An antibody Fv against the molybdopterin synthase sulfur carrier subunit

The target was the sulfur carrier subunit of molybdopterin synthase from Pseudomonadota, a small protein that delivers sulfur during molybdenum cofactor synthesis. The site spanned a short, charged helix, the loop after it, part of a neighbouring helical region and the exposed face of a sheet.

Target sequence: MITLLYFARLREALGTGQEQLAQPASVNTLGALRAHLAQRGGAWAKEMAEGRNLRAAVNQTVATADTPVSDGDEVAFFPPVTGG

Starting Fv: VH: EVQLVESGGGLVQPGGSLRLSCAASGFTISDYLMNWVRQAPGKGLEWVGEISNEVVNGTTHYAESVKGRFTISRDDSKNSLYLQMNSLKTEDTAVYYCAREPTYDDDIDDEHQEEMPWGQGTTVTVSS VL: DIVMTQTPLSLSVTPGQPASISCKSSQSSPLYKEINDFNWVLQKPGQSPQRLIYENSNRVSGVPDRFSGSGSGTDFTLKISRVEAEDVGVYYCMQMFLGLTFGQGTKLEIK

Co-folded model of the target and the binder:
């Protein structure tokens, strides 16, 4: 299982702050994971879209689309931290 | 307009069970992340648990103090949230509130700047 | 788990005077302490809680501008520039991280 965490206004937009995901066989990178989540539609498609300025971390390390994702990983999604 | 009304509180003995209800009006409960929060007499607020929106199949999470004893559920046909409490302890004595998290999804509502609606609470007394 | 520590736990304030409440999170993660947001909640006597501040510093619609929130990382502050009689109640800081975590509450009294 992958642990998914959603922070700040992303949590409010998606209507959840955390979930467990059985890792799909085709999902091995952060970019693939984000695309998989976007397929849920609605707010997920809007917030997870490639053009959206969304940040992520794998096991508390800031990640990019190519960052590997494995079973047992903790993946956090959050909006960009702006000066405040 | 937006209202949350808790009910089902009462007096129970330790080890007993009780089911609380939270009736929602003015919004569709399954579109939102919903929380149960409690307040023991003279004490502060304590989170009990949550149920996520229907897109993630209403996944639930609980505070460690209630995990395994309490179950949150939702009945979309009645627009209601439930808290099933089993194996009750005296430390579960509290006023129980349901609360709706705001949503940032404009397709549902753009109330993210609005107050987080709470019900009036229902009192549970666990007395030996 | 995260603990939210408020200081002071009680305030007695003359009307028209300022008030300040501090909240500190025990979050140790370098990442999560920077991306979390803080909320302030007021429970007036005999009433249900109501949210005043969200995302560290944003006032909920209808909250007077004498209320201001500030802070970052693990240290957050609620200020009331001029306390009024209607401000009495218990103030909680709240963090939305894996669930809701509340501080102990700060009771604000007049006089």
């Amino acid at each position: 299982m992958i642990t998914l965490l959603y922070f700040a206004r992303l949590r409010e937009a998606l209507g959840t702050g955390q979930e467990q995901l059985a890792q799909p066989a085709s999902v091995n990178t952060l970019g693939a994971l984000r695309a998989h989540l976007a397929q849920r539609g609605g707010a997920w498609a809007k917030e997870m879209a490639e053009g959206r300025n969304l940040r992520a971390a794998v096991n508390q390390t800031v990640a990019t689309a190519d960052t590997p994702v494995s079973d047992g990983d903790e993946v956090a999604f959050f909006p960009p931290v702006t000066g405040g | 307009e937006v209202q949350l009304v808790e009910s089902g509180g009462g007096l129970v003995q330790p080890g007993g069970s009780l089911r609380l209800s939270c009736a929602a009006s003015g919004f569709t409960i399954s579109d939102y992340l919903m929380n149960w929060v409690r307040q023991a007499p003279g004490k502060g607020l304590e989170w009990v648990g949550e149920i996520s929106n229907e897109v993630v199949n209403g996944t639930t999470h609980y505070a460690e103090s209630v995990k395994g004893r309490f179950t949150i559920s939702r009945d979309d046909s009645k627009n209601s949230l439930y808290l099933q409490m089993n194996s009750l302890k005296t430390e579960d004595t509290a006023v129980y509130y349901c609360a709706r998290e705001p949503t940032y999804d404009d397709d549902i509502d753009d109330e993210h700047q609005e107050e987080m609606p709470w019900g009036q609470g229902t009192t549970v007394t666990v007395s030996s | 788990d995260i603990v939210m520590t408020q200081t002071p736990l009680s305030l007695s304030v003359t009307p028209g005077q300022p008030a300040s409440i501090s909240c500190k999170s025990s979050q140790s993660s370098p990442l999560y302490k920077e991306i979390n947001d803080f909320n302030w909640v007021l429970q007036k006597p005999g009433q249900s809680p109501q949210r005043l501040i969200y995302e560290n510093s944003n006032r909920v619609s209808g909250v007077p501008d004498r209320f201001s929130g500030s802070g970052s990382g693990t240290d957050f502050t609620l200020k009331i520039s001029r306390v009024e009689a209607e401000d009495v109640g218990v103030y909680y800081c709240m963090q939305m991280f894996l669930g809701l975590t509340f501080g102990q509450g700060t009771k604000l009294e007049i006089k």

Binder residues carry the prefix HC or LC for the heavy or light chain, and unprefixed residues belong to the target. Numbering runs sequentially along each chain and follows no antibody scheme. All structures were predicted by computer, and every outcome was calculated from the modelled interface, not measured. Each step was compared with the reference, the best design up to that point.

Step 1, LC L31I/L98K, was predicted to strengthen binding and became the reference. LC I31 lay against Q60 and F78, as the leucine had. LC K98 still touched L5 and Q18, but its backbone hydrogen bond moved from Q18 to R11, and it added a salt bridge to E74. Lysine can supply both a nonpolar stem and a charged tip, although the gain could not be assigned to either change alone.

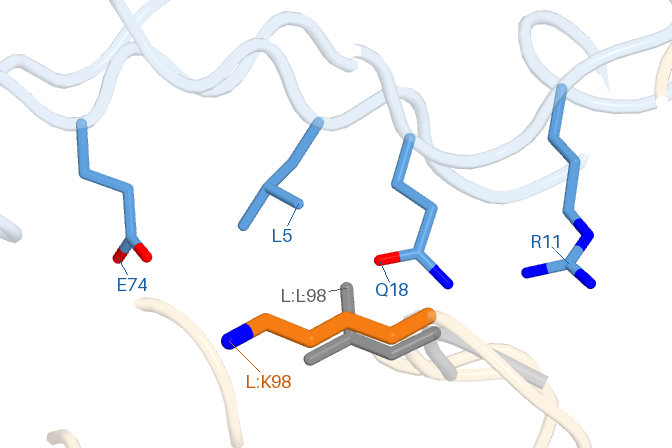
LC L98K beside target L5, R11, Q18 and E74, with the old side chain gray, the new one orange and the target residues blue. Dashes in these pictures mark polar contacts in a single prediction; only those that persist from model to model count as bonds in the text.

Step 2, HC D106Q, left computed binding about level and was not kept. The aspartate in CDR-H3 had paired with R52 while lying near the like-charged E47, whereas glutamine made no steady contact. Losing an attraction and a repulsion together may have cancelled out.

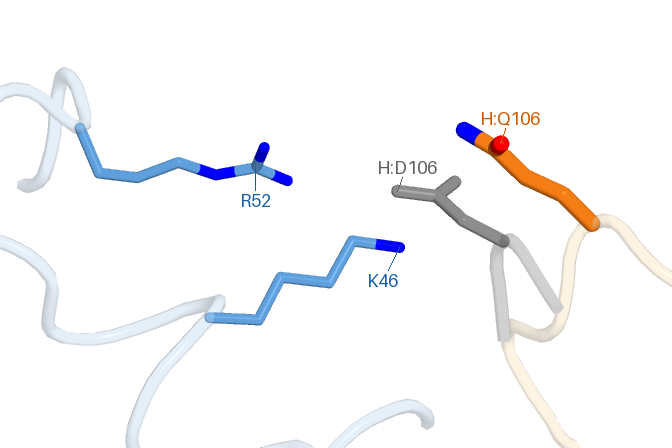
HC D106Q with target K46 and R52.

Step 3 combined HC L33F/N53D with LC D37G and was predicted to bind far more weakly. In the reference, HC L33 rested on G15 and T16, HC N53 hydrogen-bonded to the backbone of L14 and G15, and LC D37 touched A8. The variant could not be placed reliably on the target, so its contacts offered no explanation. Extra bulk and charge beside the G15 loop were a possible cause. All three changes were dropped.

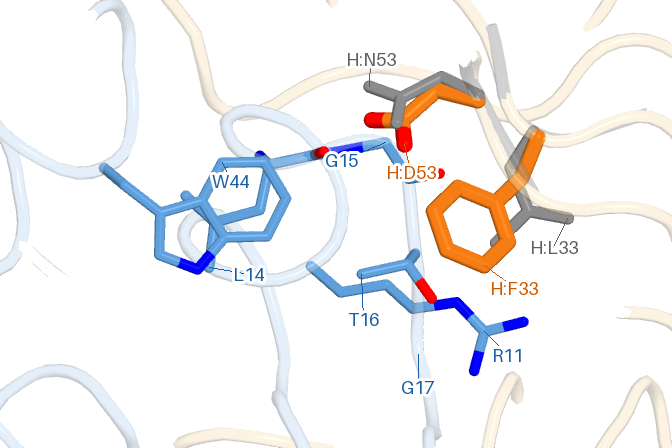
HC L33F/N53D laid onto the reference pose, near target L14, G15 and T16.

In step 4, HC E101D, computed binding went up, and the change was carried forward. Both acids formed a salt bridge from CDR-H3 to R11, and elsewhere LC I31 gained a contact with V62. The shorter side chain may have let the interface settle more closely, but the contacts did not establish this.

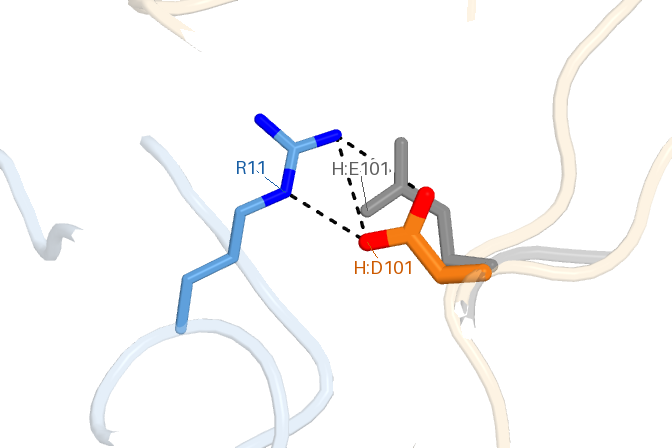
HC E101D with target R11.

Step 5, HC N53E/P102R/D106Q, was expected to hurt greatly and was rejected. HC E53 stayed on G15 but lacked the asparagine's hydrogen bond to the L14 backbone. HC R102 touched E12 as proline had, while HC Q106 gave up salt bridges to K46 and R52. Three other links also disappeared: HC E50 to R11, HC S52 to T16 and LC K98 to R11. Since HC D106Q alone had been tolerated earlier, the other two changes, or the combination, seemed the likelier cause.

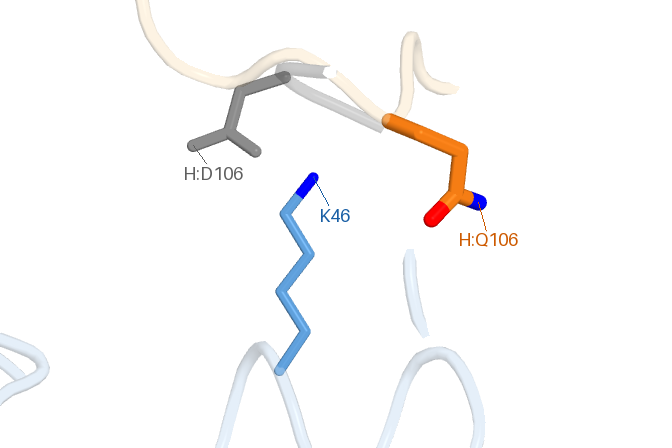
HC D106Q near target K46, with the old binder laid onto the new pose.

Step 6, HC Y104F, was predicted to be harmless but no better, so tyrosine stayed. Either ring lay across R9, E12 and A13 on the short helix, suggesting that the hydroxyl contributed little.

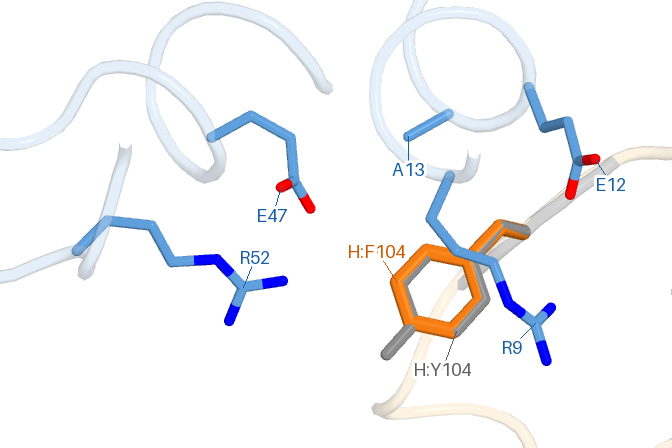
HC Y104F among target R9, E12, A13, E47 and R52.

With HC E50Y in step 7, predicted binding hardly moved, and the reference stood. Tyrosine exchanged the salt bridge to R11 for hydrogen bonds to the backbone of G17 and Q18. HC H61 also gained a hydrogen bond to Q18, while LC K98 lost its pairing with E74. The new contacts apparently made up for the old.

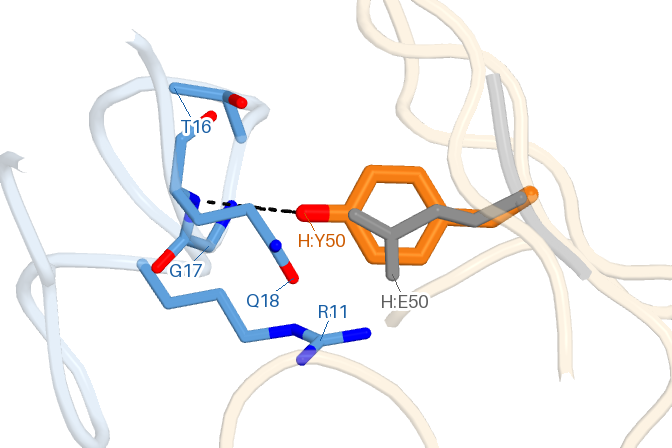
HC E50Y with target R11, T16, G17 and Q18.

Step 8, HC L33T/E50D/E114R, was predicted to bind more tightly and became the reference. Where leucine had only leaned on G15 and T16, HC T33 hydrogen-bonded to the G15 backbone. Glycine leaves its backbone accessible, which plausibly suited a small polar partner. HC R114 lay against R9 and formed a salt bridge with E12, whereas the glutamate had made no lasting contact. Against these gains, HC D50 no longer reached R11, and HC S52 lost its hydrogen bond to T16. The share of each change remained unresolved.

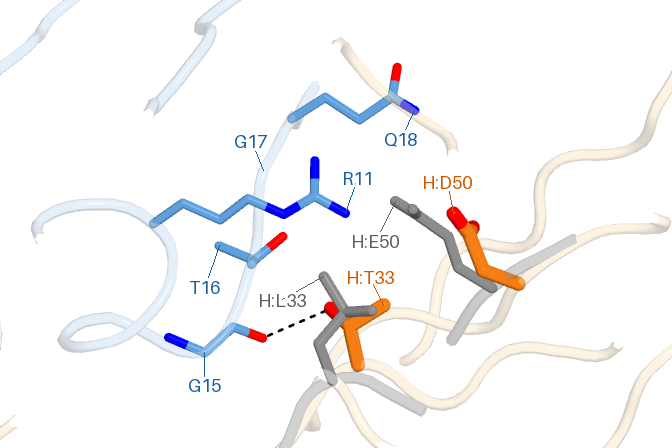
HC L33T/E50D with target R11 and the stretch from G15 to Q18.

Step 9, LC K98Q, was expected neither to help nor to hurt, and lysine was retained. Glutamine preserved the contacts with L5 and Q18 and the backbone hydrogen bond to R11, and added a hydrogen bond to Q18. The lysine had no salt bridge to E74 in this reference, which may explain why its charge was dispensable.

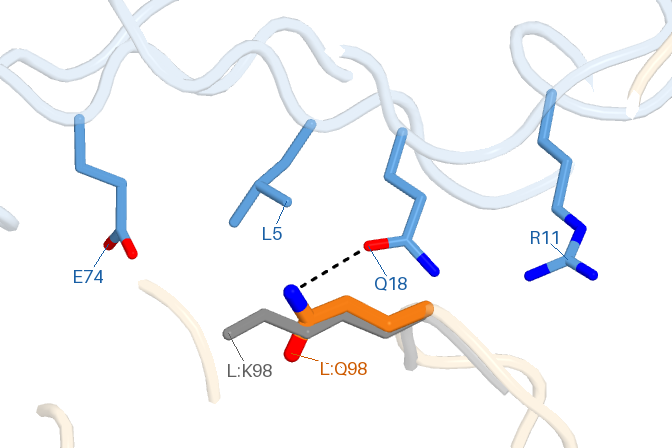
LC K98Q with target L5, R11, Q18 and E74.

After HC D101Y in step 10, computed binding was much the same, so aspartate remained. The ring gave up the salt bridge to R11 and instead spread over R11, G15 and T16. Meanwhile LC D37 paired with R11, perhaps compensating for the missing acid.

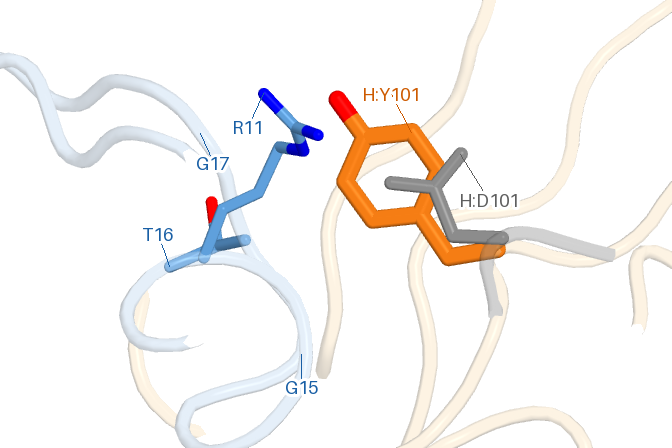
HC D101Y with target R11, G15, T16 and G17.

Step 11 paired HC D31E with LC I31L, made little difference to predicted binding and was not adopted. Either acid at HC 31 only grazed G15. Leucine at LC 31 kept Q60 and F78 but lost the isoleucine's contacts with A57 and V62, which therefore appeared to matter little in this setting.

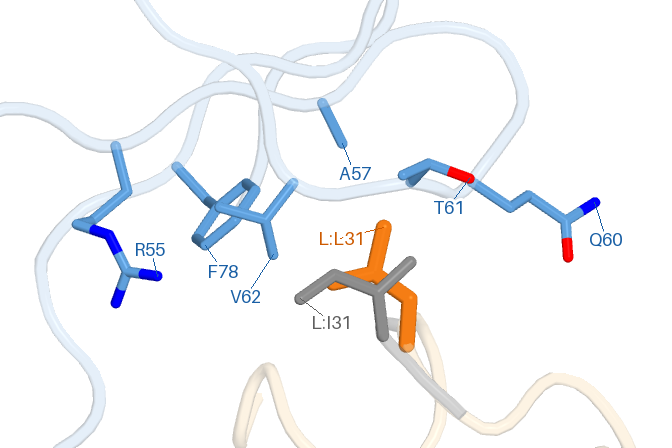
LC I31L with target A57, Q60, V62 and F78.

Step 12, HC V56T with LC F97Q, was predicted to be neutral and left the reference in place. Threonine, similar in shape to valine, stayed against T16 and E19 and also touched W44. LC Q97 met F7 as phenylalanine had, suggesting that this contact did not require a ring.

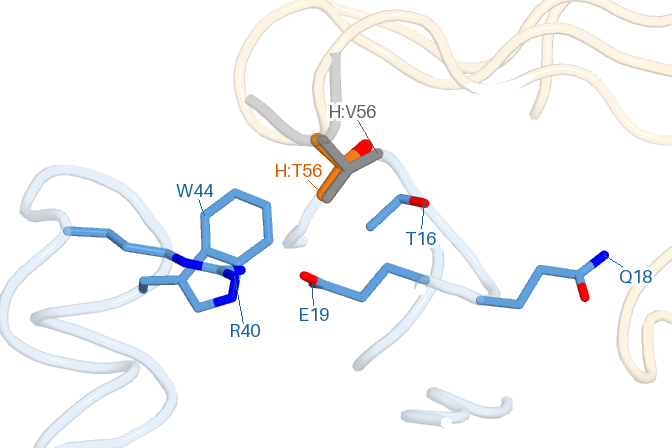
HC V56T with target T16, E19 and W44.

Step 13, HC V56W with LC Y32N/L100F, was predicted to weaken binding and was discarded. LC Y32 had covered L5, Q60 and A76 and hydrogen-bonded to E74, but the shorter asparagine held none of these. HC W56 kept T16 and E19 and added W44, while HC T33 and HC N53 lost hydrogen bonds to G15 and L14, respectively. LC 100 only brushed R11 in either form. The missing tyrosine, or displacement of the heavy chain by the bulky tryptophan, could have accounted for the decline.

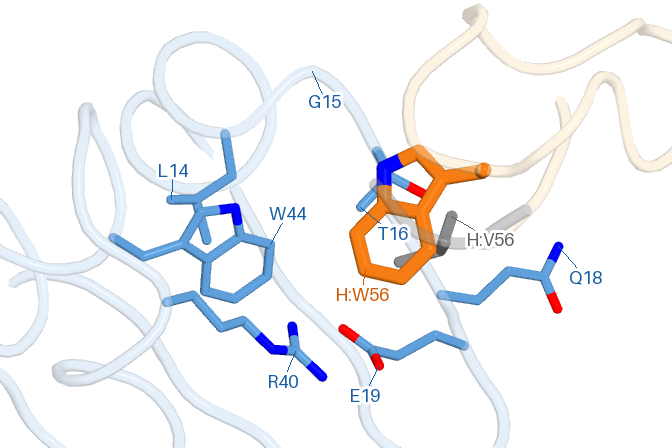
HC V56W with target L14, G15, T16, E19 and W44.

In step 14, LC N36A/K98L, computed binding held steady, and neither change was kept. LC 36 was marginal before and after, just reaching A8. Leucine at LC 98 reproduced the lysine's contacts with L5, Q18 and R11. Together with step 9, this suggested that the position worked through side-chain packing and its backbone more than through charge.

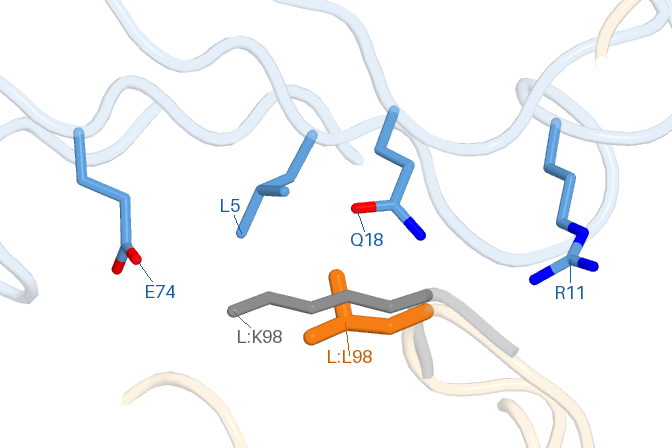
LC K98L with target L5, R11, Q18 and E74.

Step 15, HC S52R with LC E55Y, was predicted to be harmful and was set aside. Serine had scarcely reached T16, whereas HC R52 hydrogen-bonded to Q18, and HC H61 lost its contact there. LC Y55 stayed on A8 and R9 and added a hydrogen bond to E12, but could not replace the glutamate's salt bridge to R9. HC R114 also lost touch with R9. The lost charge pairing may have outweighed the new hydrogen bonds, though neither change was tried alone.

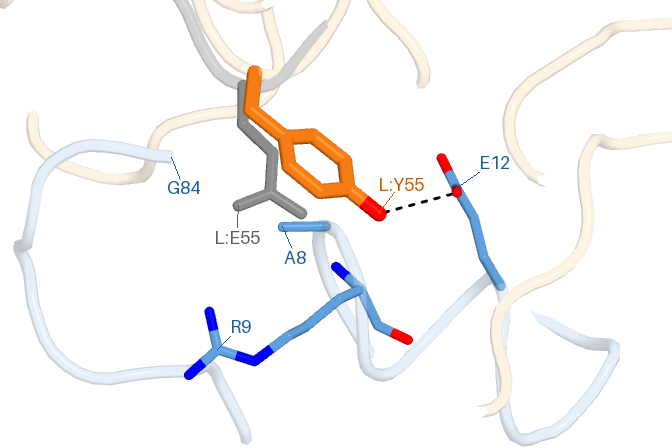
LC E55Y with target A8, R9, E12 and G84.

The best design overall was the reference from step 8, carrying HC L33T/E50D/E101D/E114R and LC L31I/L98K. It was predicted to bind far more tightly than the start, with a confidently modelled interface.

Final Fv: VH: EVQLVESGGGLVQPGGSLRLSCAASGFTISDYTMNWVRQAPGKGLEWVGDISNEVVNGTTHYAESVKGRFTISRDDSKNSLYLQMNSLKTEDTAVYYCARDPTYDDDIDDEHQREMPWGQGTTVTVSS VL: DIVMTQTPLSLSVTPGQPASISCKSSQSSPIYKEINDFNWVLQKPGQSPQRLIYENSNRVSGVPDRFSGSGSGTDFTLKISRVEAEDVGVYYCMQMFKGLTFGQGTKLEIK

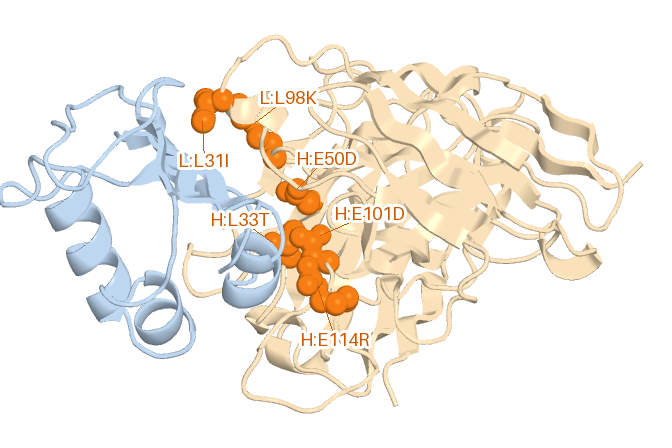
The final complex, with the target pale blue, the binder pale orange and the side chains that differ from the start as orange spheres.

Taken together, the predictions favored a binder that matched the short helix charge for charge: acids at LC 55 for R9 and HC 101 for R11, and arginines at HC 114 and LC 51 for E12. At HC 101, aspartate outperformed glutamate, and tyrosine was tolerated when another acid met R11. Either tyrosine or phenylalanine at HC 104 covered this helix, while the aspartates at HC 105 to 107 faced K46 nearby.

At the G15 loop, the favored design offered small hydrogen-bonding residues, HC T33 and HC N53. On the sheet it placed tyrosine at LC 32 and aliphatic side chains at LC 31 and LC 35, while LC 98 accepted lysine, glutamine or leucine. The changes to avoid, each implicated only in combination, were an acid at HC 53, a large ring at HC 33 or HC 56, arginine at HC 52 or HC 102, glycine at LC 37, and the loss of LC Y32 or LC E55.